User: An aspartate near the N-terminus marks one edge of a mostly helical site on 50S ribosomal protein L30e from Candidatus Sysuiplasma superficiale. How does this nanobody meet that site?

Target: MSMDIEGAIKLAVADGKVVMGERSVERCLQKKKAKAVVYASNAPAAAHYSRLRSVRTYRYSGGSVELGAACGKPFSVSVVAITDDSSAQLLGE

Starting nanobody: QVKLQESGGGLVQPGGSLRLSCASSVPVSSLFYMGWYRQAPGKQRELVAGILLSGTTVYADSVKGRFTISRDDAKNTVFLQMNSLTTEDTAVYYCNAYEEIRGPLVKYWGQGTQVTVSS

Computed backbone of the complex, before any changes:
Amino acid sequence: MSMDIEGAIKLAVADGKVVMGERSVERCLQKKKAKAVVYASNAPAAAHYSRLRSVRTYRYSGGSVELGAACGKPFSVSVVAITDDSSAQLLGE
Amino acid sequence: QVKLQESGGGLVQPGGSLRLSCASSVPVSSLFYMGWYRQAPGKQRELVAGILLSGTTVYADSVKGRFTISRDDAKNTVFLQMNSLTTEDTAVYYCNAYEEIRGPLVKYWGQGTQVTVSS
């Protein structure tokens, strides 16, 4: 389960189809460009993301340090949005 | 550089089956991900099926239950078994792969193989 989500994120990053961070993800949601949202298990806004109905959301098994690493970043990332349908489908379900 | 060669496309009647092959110039066991994508005329390229190095598979909703992706490390090939084909499956099918070299993934595409479903 966690390997599927991590792999899908790495692929989406390689294709330039990921926005990272709470501000960027909220902007992406407001513009209706998010096709999926993945949030870290320790995300401060986890309850918010878990209740969204406008987009499929996924809880990452790791914390923000691990999600940042999946994004290829040396810093914590608490949430990402995937911006195209083909990349979002790699998350499964 | 990874080279990918698709084969197995062709003309088939609705309800028929085809098996696509994608041969890799490097061991498929060294590739982070291999996938099949398709592009119909006037449409964007879309995911069909993918397989991660772990063996985990993903499928587009439109092909679930009809298509199966598999990897044969000994033959250095990824297969797409396509059953119960319909005219909506008509497209050029592309194999791709991602290789992880020193962190970032590097993407490779095959040349594509035509699948035509027509009575």

Model: Nothing here is measured: the structures and all effects on binding are a model's predictions. Numbering runs sequentially along each chain, without an antibody scheme.

The target's Asp4 meets CDR2, while its Lys10, Leu11, Ala14 and Asp15 face CDR1 and CDR3. Another target helix presents Ser86, Gln89 and Leu90 to the nanobody's framework Leu47. Each candidate is compared with the parent sequence, the best design so far.

User: Take S29R and F32H in CDR1. Ser29 has no steady contact, and Phe32 lies against target Gly7, Lys10 and Leu11.

Model: The predicted effect is negative, so the parent sequence stays. Arg29 makes no lasting contact either. His32 hydrogen-bonds to the target's Gly7 backbone but loses Lys10, whose aliphatic stem may prefer a phenyl ring.

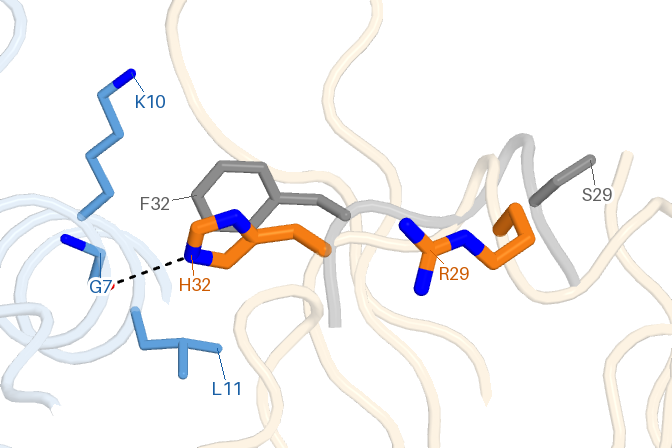
F32H and S29R near target Gly7, Lys10 and Leu11, with old side chains gray, new ones orange and target residues blue. Each close-up shows one of several predicted models, with close polar atoms joined by dashes; the description keeps to bonds found in a majority of the models.

User: What about S54G in CDR2 and L105V in CDR3? Ser54 has no stable partner, while Leu105 touches target Lys10, Leu11 and Ala14.

Model: The modelled interaction gets stronger, and both mutations enter the parent sequence. The pose shifts: Val105 keeps only Ala14 and Leu47 loses contacts, but the Gly54 and Gly55 backbones hydrogen-bond to target Asp4, and Leu52 gains target Ala8 and Leu90. Glycine may let the loop curl around the carboxylate, though neither mutation is tested alone.

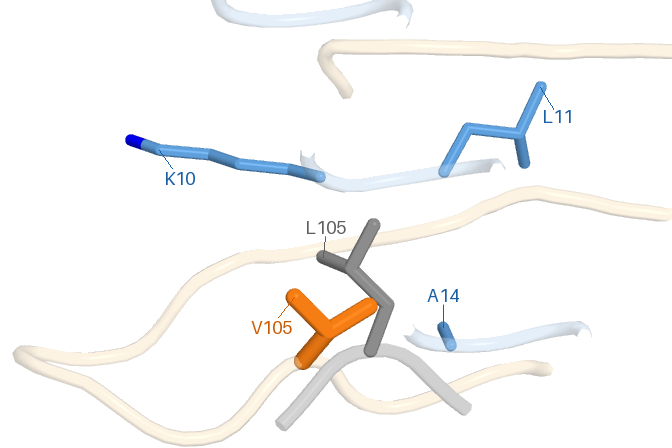
L105V beside target Lys10, Leu11 and Ala14.

User: And Y33F with Y98L? Tyr33 rests on target Leu11 and Leu90. Tyr98, in CDR3, covers target Leu11 and Ala14 and hydrogen-bonds to Asp15.

Model: This is predicted to be very damaging, and no reliable pose emerges. Both hydroxyls disappear, and leucine cannot hydrogen-bond to Asp15 through its side chain, which may contribute.

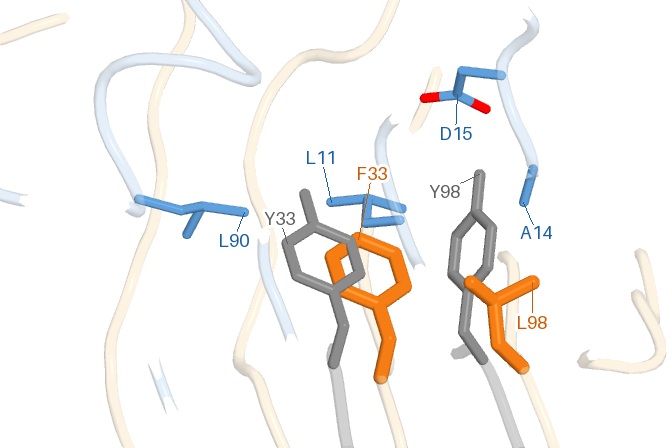
Y98L and Y33F with target Leu11, Ala14, Asp15 and Leu90.

User: How do L52Q and V105T fare? Leu52 sits among target Asp4, Gly7, Ala8 and Leu90, and Val105 touches Ala14.

Model: The predicted effect is strongly negative, with no trustworthy placement. Both mutations put polar groups at largely nonpolar contacts, where shedding water probably goes unrewarded.

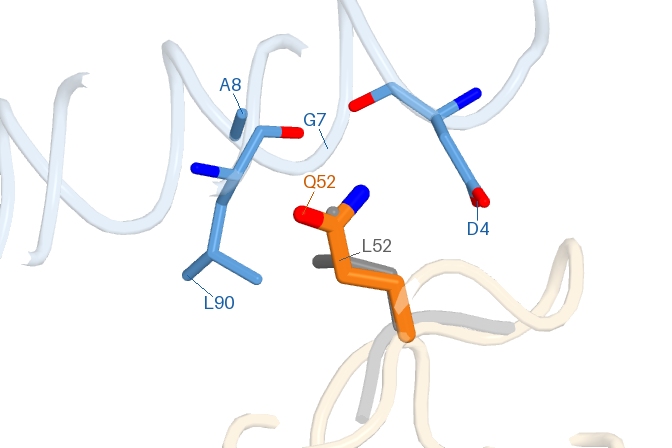
L52Q, overlaid on the parent pose, with target Asp4, Gly7, Ala8 and Leu90.

User: Consider G54K and T56V. Both old residues hydrogen-bond to target Asp4, Gly54 by its backbone and Thr56 by backbone and hydroxyl. Thr56 also touches Leu90.

Model: The modelled interaction gets much weaker. Lys54 merely leans on Asp4, Val56 keeps only Leu90, and Gly55 loses its bond too. A nearby positive charge apparently cannot replace the loop's hydrogen bonds.

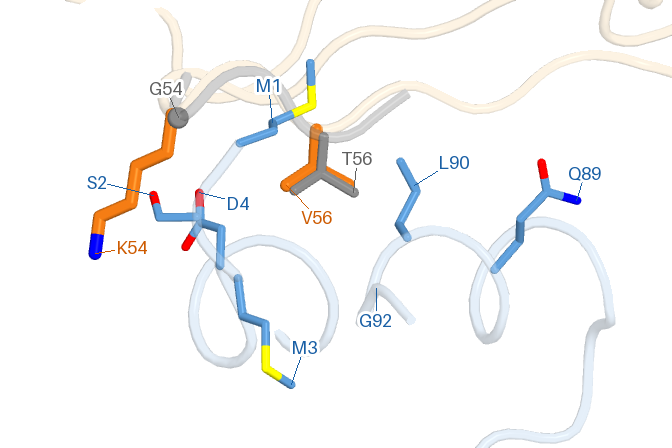
T56V and G54K near target Asp4, Gln89 and Leu90.

User: What of F32M and K107Y? Phe32 covers target Gly7, Lys10 and Leu11, and Lys107 in CDR3 forms a salt bridge with Asp15.

Model: Together they are predicted to be highly damaging, leaving the pose uncertain. Losing a rigid ring, a charge pair or both could be responsible.

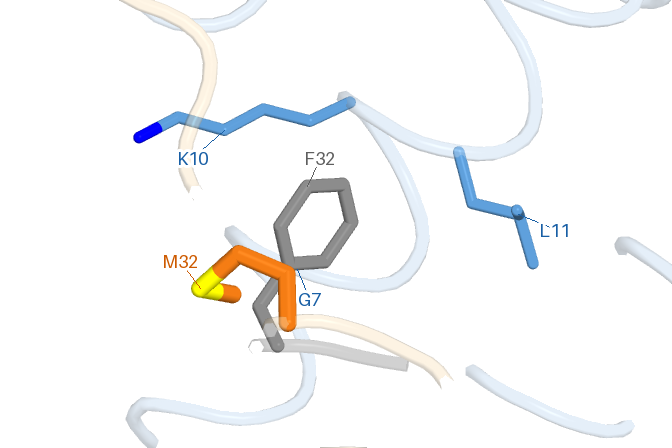
F32M, overlaid on the parent pose, with target Gly7, Lys10 and Leu11.

User: Suppose CDR2 takes T56N and V58A. Thr56 bonds to target Asp4 and touches Leu90, while Val58 contacts Ser86, Gln89 and Leu90.

Model: The pair is predicted to be advantageous and is carried forward. Asn56 keeps the backbone bond to Asp4 and adds bonds to the target's Leu90 and Leu91 backbone. Ala58 retains the same partners, and Tyr59's backbone now bonds to target Gln89. The amide plausibly caps the helix end, where carbonyls lack partners.

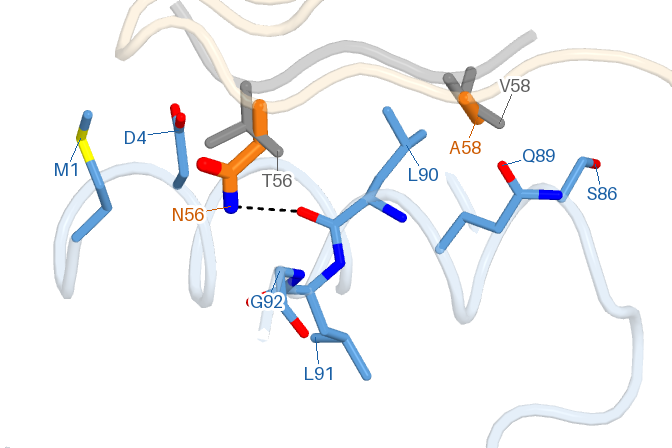
T56N and V58A with target Asp4, Ser86, Gln89, Leu90 and Leu91.

User: What happens with L53M and G54Y? Leu53 touches target Met3, and Gly54's backbone bonds to Asp4.

Model: The predicted effect is heavily negative, without a dependable pose. A bulky ring at 54 may disturb the turn around Asp4, but Met53's share is unknown.

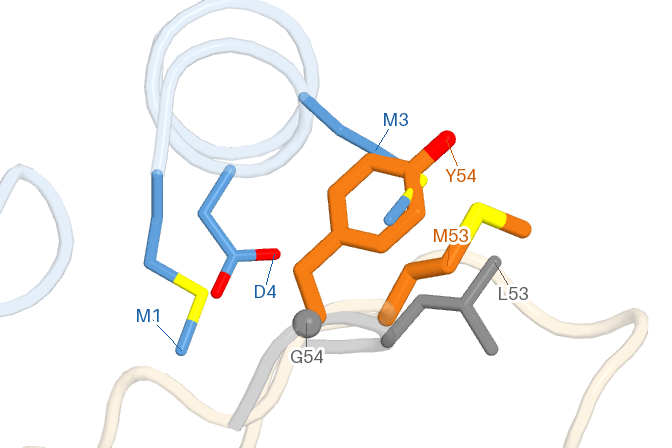
G54Y and L53M, overlaid on the parent pose, with target Met1, Met3 and Asp4.

User: And V105D with K107L? Val105 meets target Ala14, while Lys107 now only grazes Asp15.

Model: The modelled interaction gets far weaker, and no convincing complex forms. Adding an acid and removing a base near the target's Asp15 probably causes repulsion, and aspartate suits Ala14's methyl group poorly.

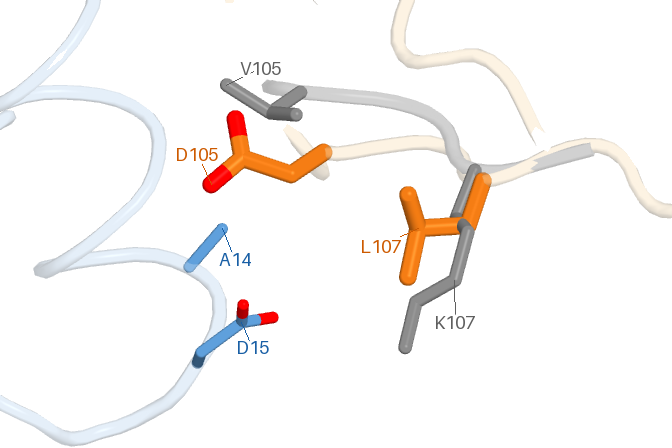
V105D and K107L, overlaid on the parent pose, with target Ala14 and Asp15.

User: How about L52D and T57H? Leu52 nestles against target Asp4, Gly7, Ala8 and Leu90, and Thr57 brushes Gln89 and Leu90.

Model: These are predicted to be severely damaging. The nanobody shifts, putting Asp52 on target Met3 and His57 on Met1, and residues 54 to 56 lose their backbone bonds to Asp4. A carboxylate in a nonpolar spot beside another carboxylate is a likely cause.

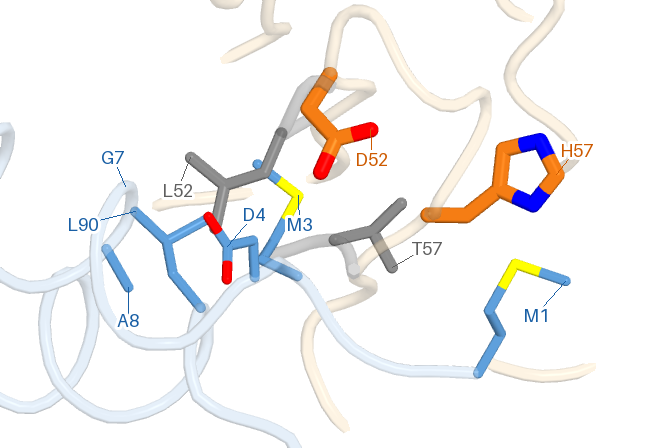
L52D and T57H with target Met1, Met3, Asp4 and Leu90.

User: What if L52Q accompanies G55D? Leu52 has those same partners, and Gly55's backbone bonds to target Asp4.

Model: A large negative effect is predicted. In a shifted pose, Gln52 touches target Met3 and bonds to the Asp4 backbone, Asp55 has no steady partner, and Gly54 and Asn56 release Asp4. Lost hydrophobic packing and charge repulsion could both contribute.

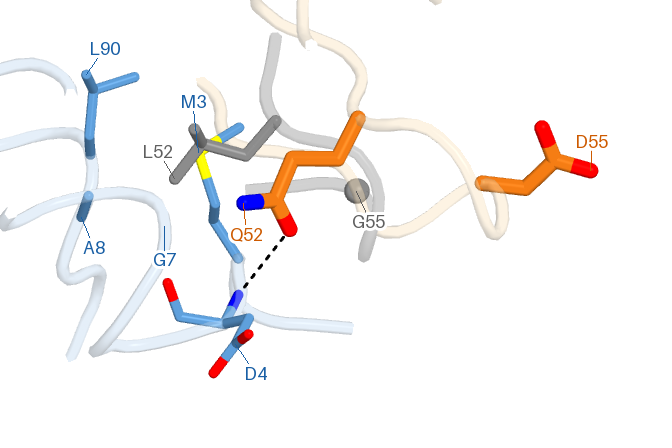
L52Q and G55D near target Met3, Asp4, Ala8 and Leu90.

User: Take A58V and Y59W. Ala58 contacts target Ser86, Gln89 and Leu90, and Tyr59's backbone bonds to Gln89.

Model: The modelled interaction weakens sharply. Trp59 keeps that bond and Val58 trades Ser86 for Leu11, while Phe32, Tyr33 and Leu52 each lose a contact. Added bulk may unseat them, although earlier parents accommodate valine at 58.

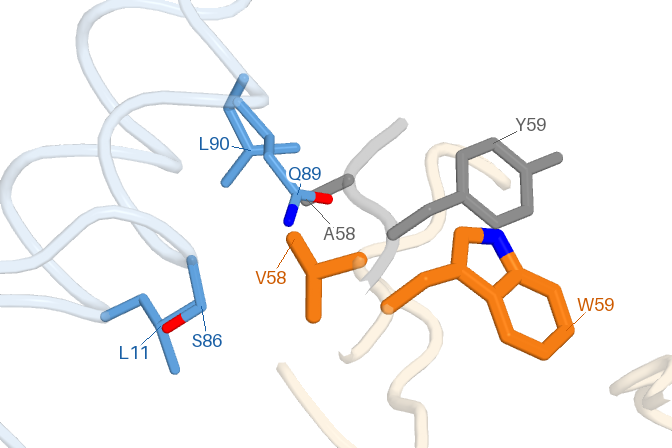
A58V and Y59W with target Leu11, Ser86, Gln89 and Leu90.

User: What do T57I and Y98N do? Thr57 skims target Gln89 and Leu90. Tyr98 lies on Leu11 and Ala14 and bonds to Asp15.

Model: They are predicted to be very damaging, and the pose is unresolved. Asparagine is polar but may be too short to cover Leu11 and reach Asp15. Ile57's role is unclear.

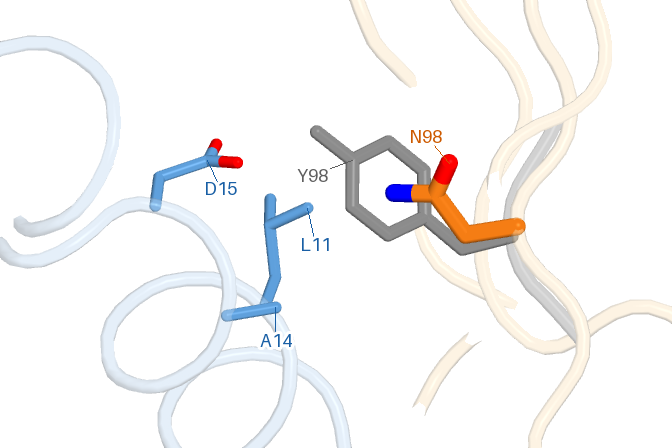
Y98N, overlaid on the parent pose, with target Leu11, Ala14 and Asp15.

User: And L52G with N56K? Leu52 packs between the target helices, while Asn56 links target Asp4 to the Leu90 and Leu91 backbone.

Model: The predicted effect is strongly negative. The pose moves, Gly52 has no steady contact, and the loop's backbone bonds to Asp4 vanish. Lys56 forms a salt bridge with Asp4, which seemingly cannot compensate.

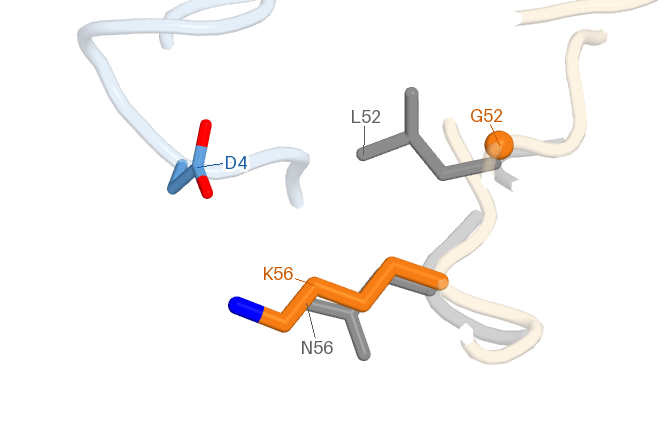
N56K and L52G beside target Asp4, with the parent overlaid on the new pose.

User: Consider Y33W and N56G. Tyr33 touches target Leu11 and Leu90, and Asn56 bonds to Asp4, Leu90 and Leu91.

Model: Here the modelled interaction gets much weaker. Trp33 keeps both leucines, but Gly56 hardly reaches the target and Gly54 loses Asp4. Removing the amide may loosen the loop, though the larger ring could also interfere.

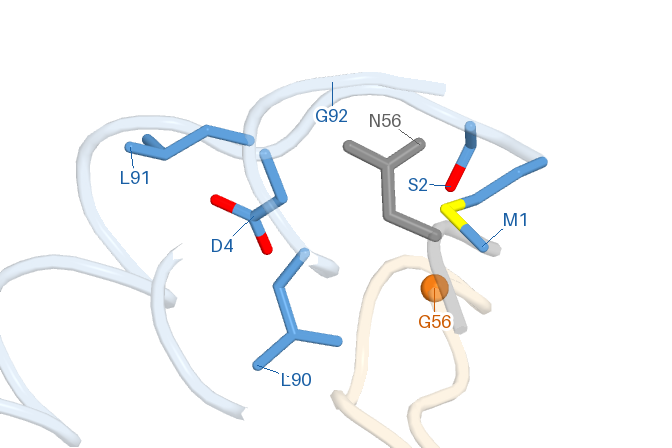
N56G with target Asp4, Leu90 and Leu91.

User: What about F32L and N56S? Phe32 rests on target Gly7, Lys10 and Leu11, and Asn56 again bridges Asp4 and the helix end.

Model: This candidate is predicted to be highly damaging. Leu32 loses Lys10, and Ser56 bonds to Asp4 but not to the Leu90 and Leu91 backbone. Shorter reach may matter at both positions, though these modest changes hardly explain so large a drop.

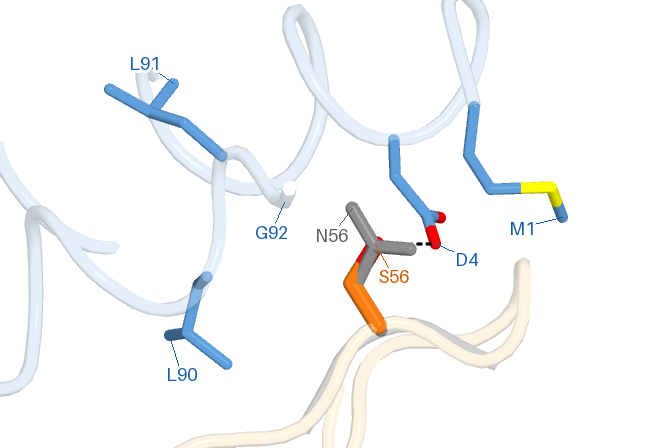
N56S with target Asp4, Leu90 and Leu91.

User: How do G50R and Y59R fare? Gly50 lightly touches target Leu90, and Tyr59's backbone bonds to Gln89.

Model: The predicted effect is severely negative, with no credible pose. Position 50 probably lacks room for a long, charged side chain beside Leu90, but Arg59 may share the blame.

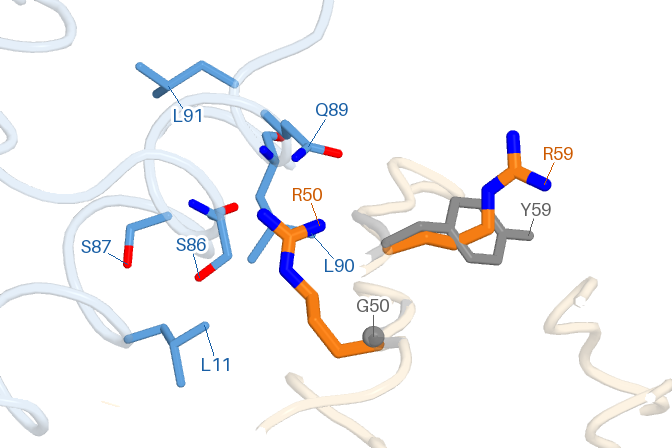
G50R and Y59R, overlaid on the parent pose, with target Leu11, Gln89 and Leu90.

User: And A58T with Y98R? Ala58 touches target Ser86, Gln89 and Leu90, while Tyr98 contacts Leu11, Ala14 and Asp15.

Model: The modelled interaction gets stronger, and both mutations are kept. Thr58 hydrogen-bonds to Gln89 and the Ser86 backbone. Arg98 still packs against Leu11 and forms a salt bridge with Asp15, although its Ala14 contact goes, as does Tyr33's with Leu90. Arginine seems to combine the reach and hydrogen bonding that leucine and asparagine cannot, but the credit cannot be divided between the mutations.

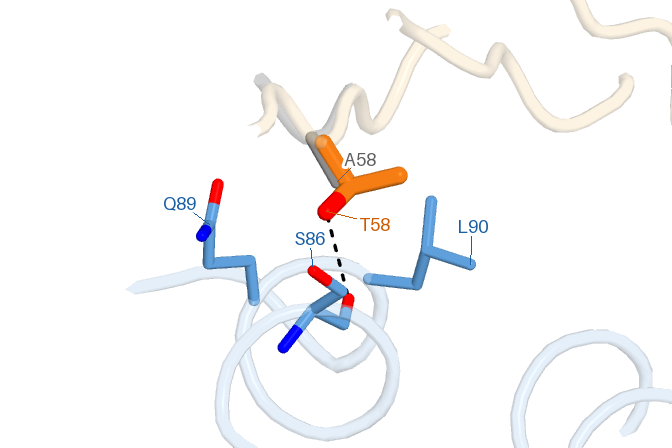
A58T with target Ser86, Gln89 and Leu90.

User: Which design is best overall?

Model: The one carrying S54G, T56N, V58T, Y98R and L105V. Its interface is confidently modelled, and it is predicted to bind far better than the starting nanobody.

Final nanobody: QVKLQESGGGLVQPGGSLRLSCASSVPVSSLFYMGWYRQAPGKQRELVAGILLGGNTTYADSVKGRFTISRDDAKNTVFLQMNSLTTEDTAVYYCNAREEIRGPVVKYWGQGTQVTVSS

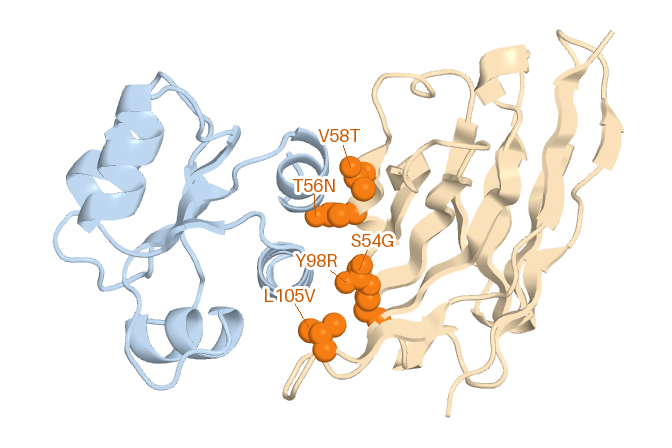
The final complex, with the target pale blue, the nanobody pale orange and side chains that differ from the start as orange spheres.

User: What does this target want from a binder?

Model: The predictions favor a CDR2 that holds target Asp4 through the backbones of Gly54, Gly55 and Asn56, with hydrophobic Leu52 against target Gly7, Ala8 and Leu90. Along the Leu90 helix, they favor an amide at binder position 56, a small hydroxyl-bearing residue at 58 and a backbone bond from 59 to target Gln89.

Elsewhere they favor Phe32 over target Gly7 and Lys10, Tyr33 on Leu11, a small nonpolar residue at 105 facing Ala14, and a long hydrogen-bond donor such as Arg98 reaching Asp15.

They disfavor polar residues or glycine at 52, bulk at 50 and 54, acids near either target aspartate, and lysines that displace the loop's bonds to Asp4. Because every mutation comes paired with another, each single-position preference remains an inference.